# Side-chain changes in a minibinder against an actinomycete alpha/beta fold hydrolase

This site on an alpha/beta fold hydrolase from Actinomycetes poses a mixed chemical problem. A binder must satisfy the backbone hydrogen-bonding groups of extended strands while covering nonpolar helical surfaces bordered by charged side chains. All structures and binding outcomes here are predicted, and none is measured.

The target, possibly one domain of the enzyme, is: MTTFVEIQGENLAVEIYEPKVRIADVVLVHGYTGSKEDFNLIGPLLADAGYRVLTFDNRGQHESAHSKREDAYQIHSLARDVIDIAQHYRFEKPHLLGHSMGGLVAQRASLDAPNYWSSLTLFCTGPHFSLKKTELETLIHLLKTMTMADLWSAYKE

The starting 94-residue minibinder is: DRVRVFVVIEAGGRSSVVDLTEDLRPFTPLIADFMLKGISFDEFMERVLESDNVPFFNAAMERFGDALEEFLDEYGTDDEDEEFHIPFILTYEF

Backbone model:
Amino acid sequence: MTTFVEIQGENLAVEIYEPKVRIADVVLVHGYTGSKEDFNLIGPLLADAGYRVLTFDNRGQHESAHSKREDAYQIHSLARDVIDIAQHYRFEKPHLLGHSMGGLVAQRASLDAPNYWSSLTLFCTGPHFSLKKTELETLIHLLKTMTMADLWSAYKE
Amino acid sequence: DRVRVFVVIEAGGRSSVVDLTEDLRPFTPLIADFMLKGISFDEFMERVLESDNVPFFNAAMERFGDALEEFLDEYGTDDEDEEFHIPFILTYEF
Repeated sequence: MTTFVEIQGENLAVEIYEPKVRIADVVLVHGYTGSKEDFNLIGPLLADAGYRVLTFDNRGQHESAHSKREDAYQIHSLARDVIDIAQHYRFEKPHLLGHSMGGLVAQRASLDAPNYWSSLTLFCTGPHFSLKKTELETLIHLLKTMTMADLWSAYKE
Repeated sequence: DRVRVFVVIEAGGRSSVVDLTEDLRPFTPLIADFMLKGISFDEFMERVLESDNVPFFNAAMERFGDALEEFLDEYGTDDEDEEFHIPFILTYEF
């Protein structure tokens, strides 16, 4: 269920998944053009495993307020939001995960509050990490028969 | 140690996790740059090959190749258009 919190004068859309028995806390940061709904599957699964899960829409995204201030969308401002929301809901030594471009926001939040987080996980998916079966078979063959220097030389040709 | 590097091999609801930490640890800052700063694959490979740590990278790639082969042998299908997804995971424990 989406709720709203005022952070630095802006209403941000939040969804928290509550575990039956809380063993640890985790904050999930969505990527650019994404939303907290990107975690609709993993959020409940983590809660079933005992994690209290914070998800939210970054300012200017999906259900969160849009700011008229030019500097409100910089990485440092988005990272401050992550910290402020987590503290507002009393997340304790949470694990922090950034998906794709959300990793930049998460990385900055980890640096700006260096004693607050238990871990930082960067998770990246994209076309450079997807292969058809025949491409995979070719990659396996090359990895098993050539060094990276040899592969690189062949690739550049 | 405090940093771990994983690659996940995924296709059709099946997955395998490959821990490459031992061999890729020297490259974790470069991997983070690739994941976050959008440096090109060309730039990434050039920096790998300019380093003193190429033998570790080659060892990681050989283990990765073995894991890919095992995954394909165990979970591969007849579908030539089936997509295999290989996300990277980089975790720092504080």

Each round modifies the parent sequence, the best design up to that point. Residues numbered above 100 belong to the target, and all others named belong to the binder.

## Glutamate in place of Asp81, aspartate in place of Pro87

Both positions lie in binder loops. Asp81 grazes target Lys132, while Pro87 rests against Phe123 and Thr125. Once glutamate and aspartate are introduced, the binder is predicted to be neither tighter nor weaker, and the parent sequence stands.

Glu81 forms a salt bridge with Lys132, and Asp87 meets Cys124 and hydrogen-bonds to His128. Binder Phe88 loses its backbone bond to Cys124, so gains and losses may cancel.

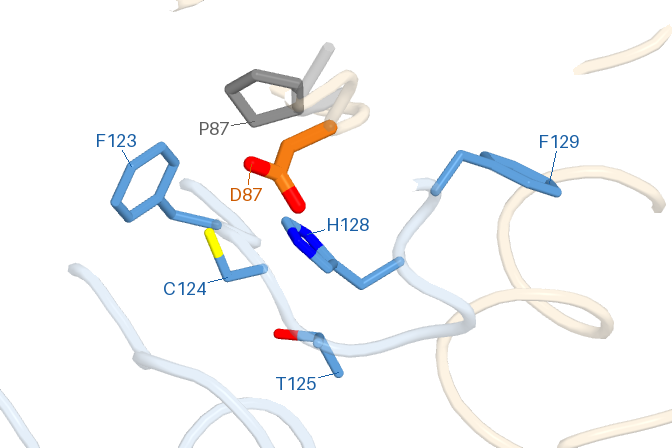
Aspartate (orange) in place of Pro87 (gray), with target residues including Phe123, Cys124, Thr125 and His128 in blue. Dashes in these pictures mark polar contacts in a single prediction; only those that persist from model to model count as bonds in the text.

## Asparagine in place of Asp79

Loop residue Asp79 makes only glancing contact with target Lys133. For predicted binding, asparagine here is neutral, and it is not retained.

Asn79 finds no steady partner, and binder Glu82 loses a backbone bond to Lys133. A charge this peripheral probably contributes little.

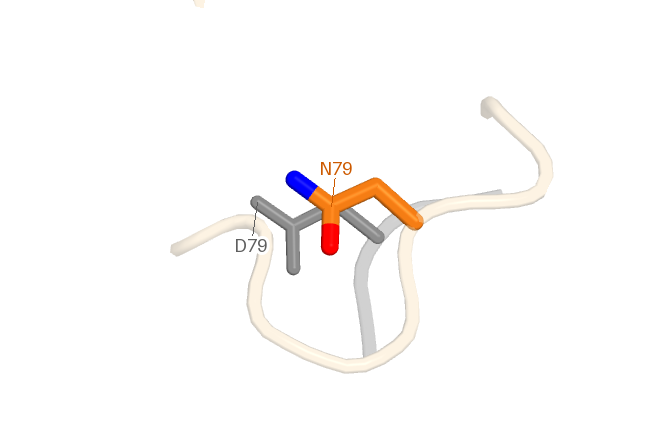
Asparagine in place of Asp79, with no target residue near enough to draw.

## Aspartate in place of Leu72

Leu72, in the binder's third helix, lies against target Lys133, Leu136, Glu137 and Ile140. Introduced here, aspartate gives a computed affinity that is conserved, leaving the parent sequence unchanged.

Asp72 still touches Leu136 and forms a salt bridge with Lys133. That pairing may offset the reduced nonpolar contact and the nearby negative charge of Glu137.

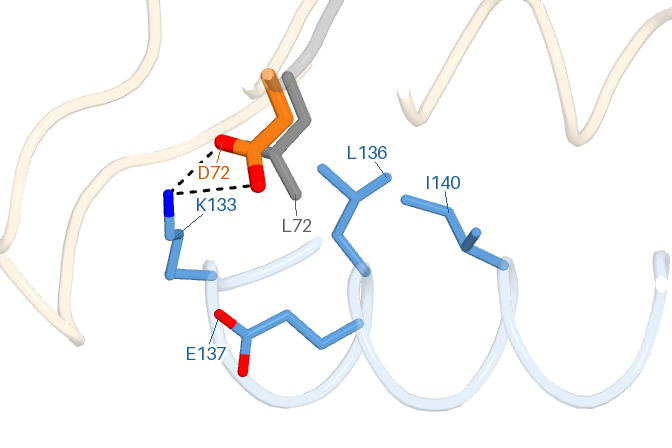
Aspartate in place of Leu72, beside target Lys133, Leu136, Glu137 and Ile140.

## Tyrosine in place of Leu49, glutamine in place of Glu82

Leu49, in the second helix, contacts target Met148, Ala149 and Trp152, while loop residue Glu82 shares a backbone hydrogen bond with Lys133. With tyrosine and glutamine under evaluation, the binder is predicted to be about as tight as the parent sequence, which stays.

Gln82 preserves the bond, which needs no particular side chain. Tyr49 touches only Trp152, and binder Phe41 loses contact with that ring, so one aromatic group may be standing in for another.

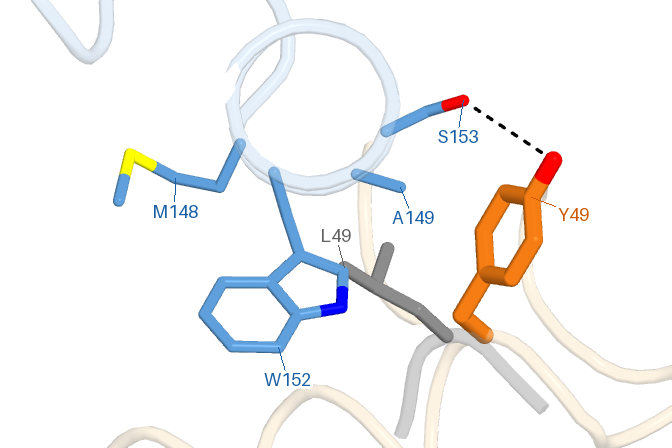
Tyrosine in place of Leu49, near target Met148, Ala149 and Trp152.

## Glutamine in place of Asn58, tryptophan in place of Tyr92

Asn58, in the third helix, touches target Thr147 and hydrogen-bonds to the Met148 backbone. Tyr92, in the fourth strand, lies against Leu120 and pairs with its backbone. With both changes, the complex is expected to hold as before, and neither is carried forward.

Gln58 adds a bond to the Met146 backbone, and Trp92 reaches Leu122. Binder Met45 and Leu49 lose contact with Met148 and Ala149, respectively, perhaps balancing these gains.

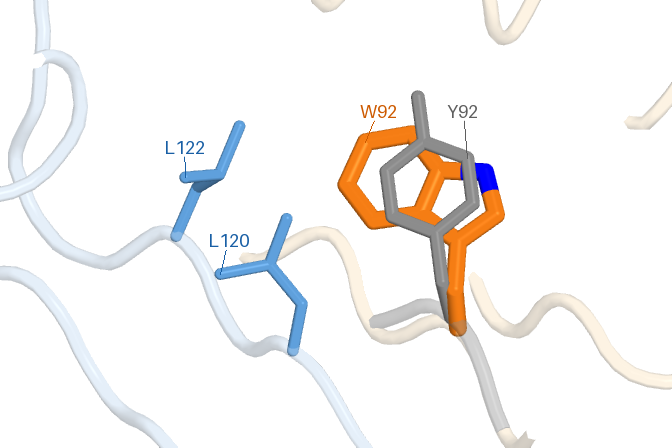
Tryptophan in place of Tyr92, alongside target Leu120 and Leu122.

## Aspartate in place of Phe84

Phe84, in the third strand, pairs with the backbone of target Leu131 and leans on Lys133 and Leu136. The modeled complex suggests that aspartate does not appreciably change binding, so the parent sequence remains.

Asp84 only skims Phe129, Ser130 and Leu131. Elsewhere, the backbones of binder Phe34 and Met35 gain hydrogen bonds to Gln107, which may compensate.

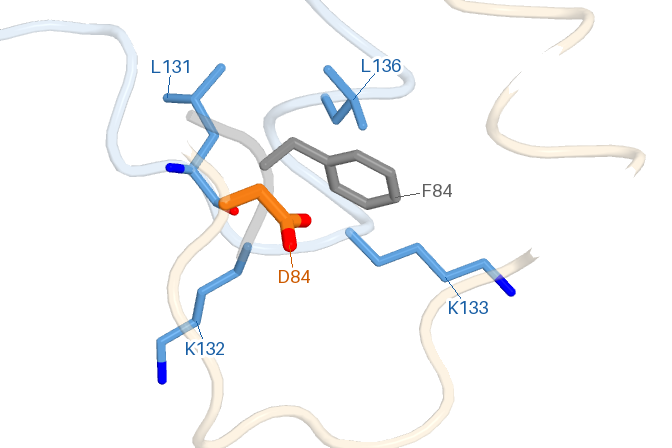
Aspartate in place of Phe84, with target Leu131, Lys132, Lys133 and Leu136.

## Phenylalanine in place of both Leu36 and Glu46

Leu36, in the first helix, sits against target Gly103, Leu104, Gln107 and Leu122. Glu46, in the second, brushes Trp152. Once both phenylalanines are introduced, the binder becomes far weaker in the prediction, and the pair is discarded.

The binder cannot be placed reliably, so its new contacts are unknown. A rigid ring may be too bulky for the space around position 36, but neither change is tested alone.

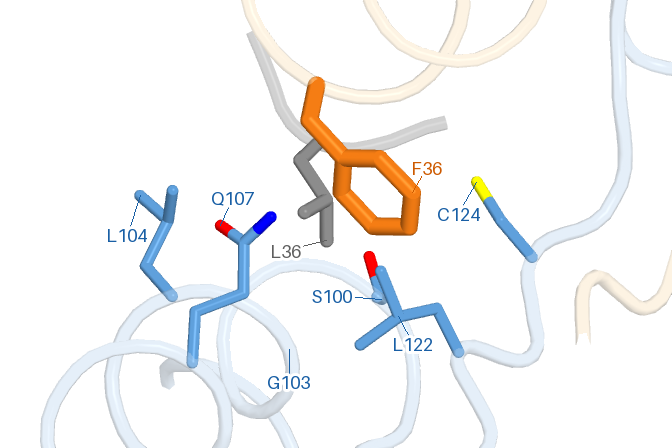
Phenylalanine in place of Leu36, with target Gly103, Leu104, Gln107 and Leu122.

## Histidine in place of Phe41

Phe41, in the second helix, rests against target Trp152. For predicted binding, histidine is detrimental, and phenylalanine stays.

His41 scarcely reaches Trp152, while binder Glu82 loses its backbone bond to Lys133 and Pro87 parts from Thr125. The smaller, more polar ring probably covers the tryptophan less effectively.

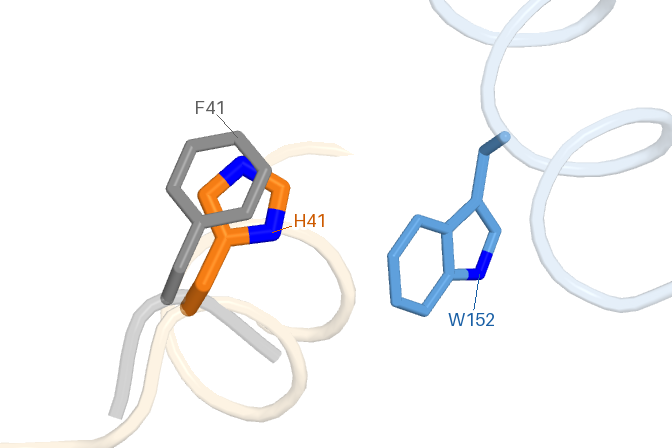
Histidine in place of Phe41, next to target Trp152.

## Proline in place of Glu80, aspartate in place of Pro87

Loop residue Glu80 lightly contacts target Lys132, Lys133 and Thr134, and Pro87 meets Phe123 and Thr125. Introduced together, proline and aspartate give a predicted affinity that is conserved, and neither is adopted.

Pro80 stays at the margin, while Asp87 lies against Cys124 and His128. Binder Met35 shifts from Cys124 to Thr125, suggesting a roughly even exchange of contacts.

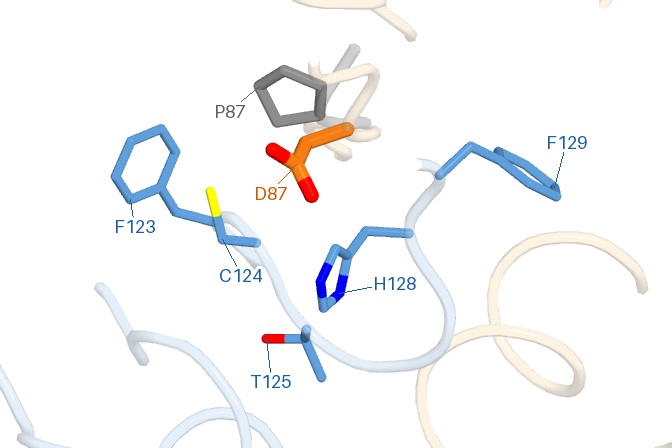
Aspartate in place of Pro87, near target Phe123, Cys124, Thr125 and His128.

## Asparagine in place of Glu93

Glu93, in the fourth strand, has marginal contact with target Ser118 and Ser119. When asparagine is evaluated here, the resulting binder is predicted to be tighter, and it becomes the parent sequence.

Asn93 is equally marginal, so local contacts do not explain the gain. Elsewhere, the binder's Met35 backbone bonds to Gln107 and Glu46 forms a salt bridge with Lys156, while Met35 leaves Cys124 and Leu36 leaves Gly103 and Leu104. The benefit may come from a shift in how the binder sits.

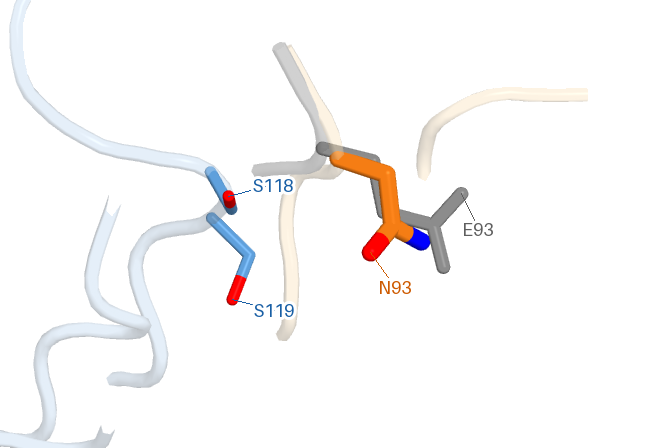
Asparagine in place of Glu93, beside target Ser118 and Ser119.

## Lysine in place of Leu49

Leu49 extends from the second helix to target Met148, Ala149 and Trp152. With lysine there, the complex is computed to stay about as stable as before, and the parent sequence keeps leucine.

Lys49 makes no lasting contact, and target Met148 gains binder Val48 as a neighbor while losing Met61. Together with the tyrosine variant, this suggests that position 49 is tolerant.

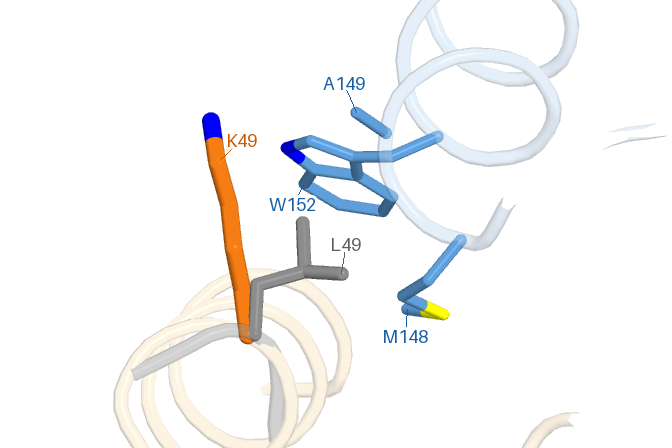
Lysine in place of Leu49, with target Met148, Ala149 and Trp152.

## Aspartate in place of Asn58, lysine in place of Glu80

Helical Asn58 touches target Thr147 and bonds to the Met148 backbone, while Glu80 grazes Lys132, Lys133 and Thr134 from its loop. The modeled complex suggests that the two changes tighten binding, and both join Asn93 in the parent sequence.

Asp58 keeps the same contacts, and Lys80 remains peripheral. The salt bridge to Lys156 passes from binder Glu46 to Asp42. A carboxylate may accept the backbone hydrogen bond more strongly than an amide, but neither change can be credited separately.

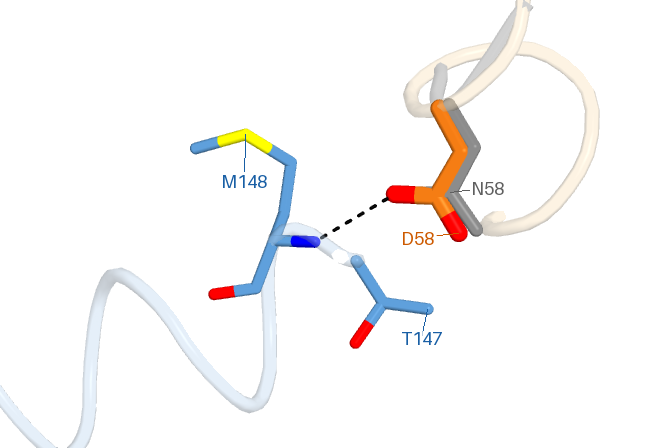
Aspartate in place of Asn58, near target Thr147 and Met148.

## Tyrosine in place of Phe57

Phe57, in the third helix, lies against target Met148. Once tyrosine is introduced, the binder is predicted to become weaker, and the change is dropped.

Tyr57 still meets Met148, but binder Met45 replaces Met61 there, and both Ile86 and Phe88 lose their hold on target Phe129. The added hydroxyl may be poorly accommodated among nonpolar neighbors.

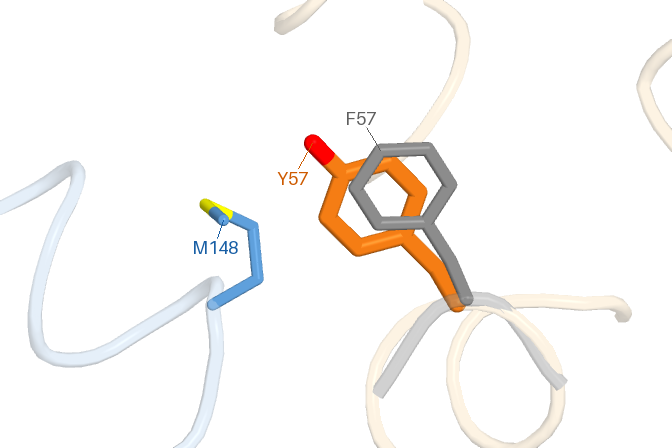
Tyrosine in place of Phe57, beside target Met148.

## Aspartate in place of Pro87

This round changes only Pro87, the loop residue against target Phe123 and Thr125. For modeled binding, aspartate is detrimental, and proline stays.

Asp87 touches only Cys124, and side-chain contact with Phe129 passes from binder Phe88 to Ile86. Losing proline's rigidity and nonpolar surface may carry a cost that the accompanying changes, or the different parent sequence, masked in the earlier neutral rounds.

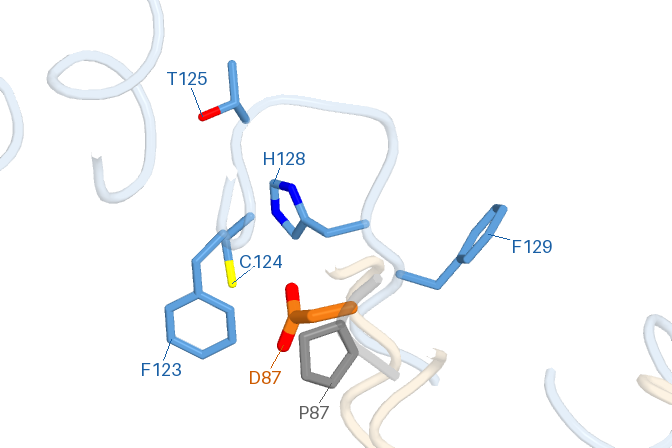
Aspartate in place of Pro87, with target Phe123, Cys124, Thr125 and Phe129.

## Alanine in place of Asn93

Asn93 sits in the fourth strand, just within reach of target Ser118 and Ser119. Introduced here, alanine gives a predicted affinity that is compromised, so asparagine is kept.

Ala93 touches the serines just as lightly. Binder Glu83 replaces His85 in bonding to Ser130, and Leu90 gains contact with Cys124. These shifts do not clearly explain the loss, but asparagine's advantage seems to involve more than removing a negative charge.

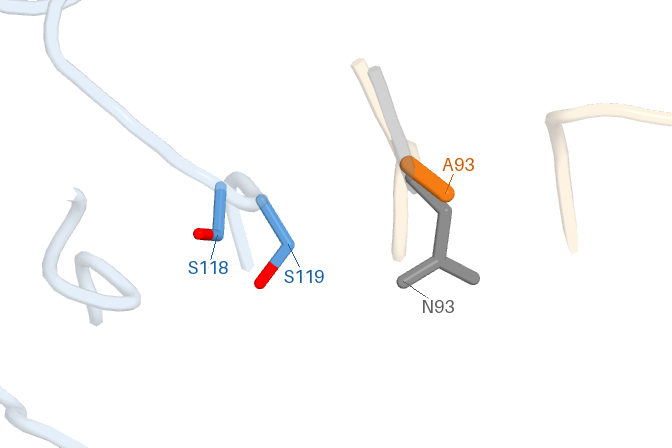
Alanine in place of Asn93, next to target Ser118 and Ser119.

## The resulting design and the target's preferences

The best design carries Asp58, Lys80 and Asn93. It is predicted to bind far better than the starting design, with a confidently modeled interface.

Its sequence is: DRVRVFVVIEAGGRSSVVDLTEDLRPFTPLIADFMLKGISFDEFMERVLESDNVPFFDAAMERFGDALEEFLDEYGTDDKDEEFHIPFILTYNF

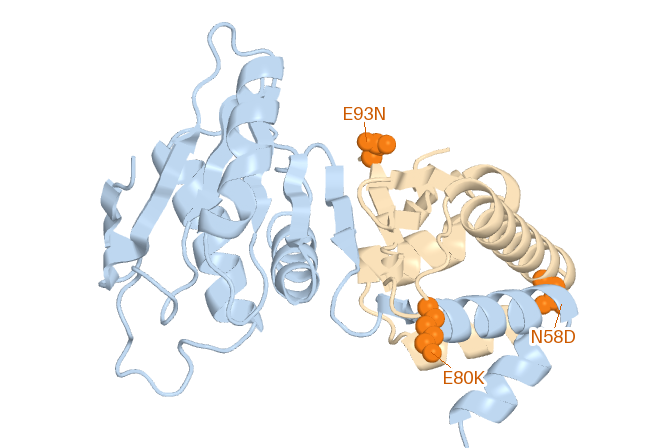
The whole final complex, with the target pale blue, the binder pale orange and side chains that differ from the start as orange spheres.

The predictions favor a binder that pairs with the target's backbone, here through Phe88, Leu90, Tyr92 and Phe94 along target Ser118 to Cys124. They also favor nonpolar cover for the target's helices, especially phenylalanine at position 41 against Trp152 and at 57 against Met148. Binder Phe64 and Leu68 extend that cover, while Asp42 pairs with Lys156 and Asp66 and Glu69 with Lys144, although these positions are never varied.

At the edges, the predictions favor asparagine at 93 over glutamate or alanine, Asp58 together with Lys80, and proline at 87 in the final sequence. Positions 49, 72, 79 and 84 tolerate the changes tried, even where the original residue makes substantial contact. The models argue against histidine at 41, tyrosine at 57 and, most strongly, phenylalanine at both 36 and 46.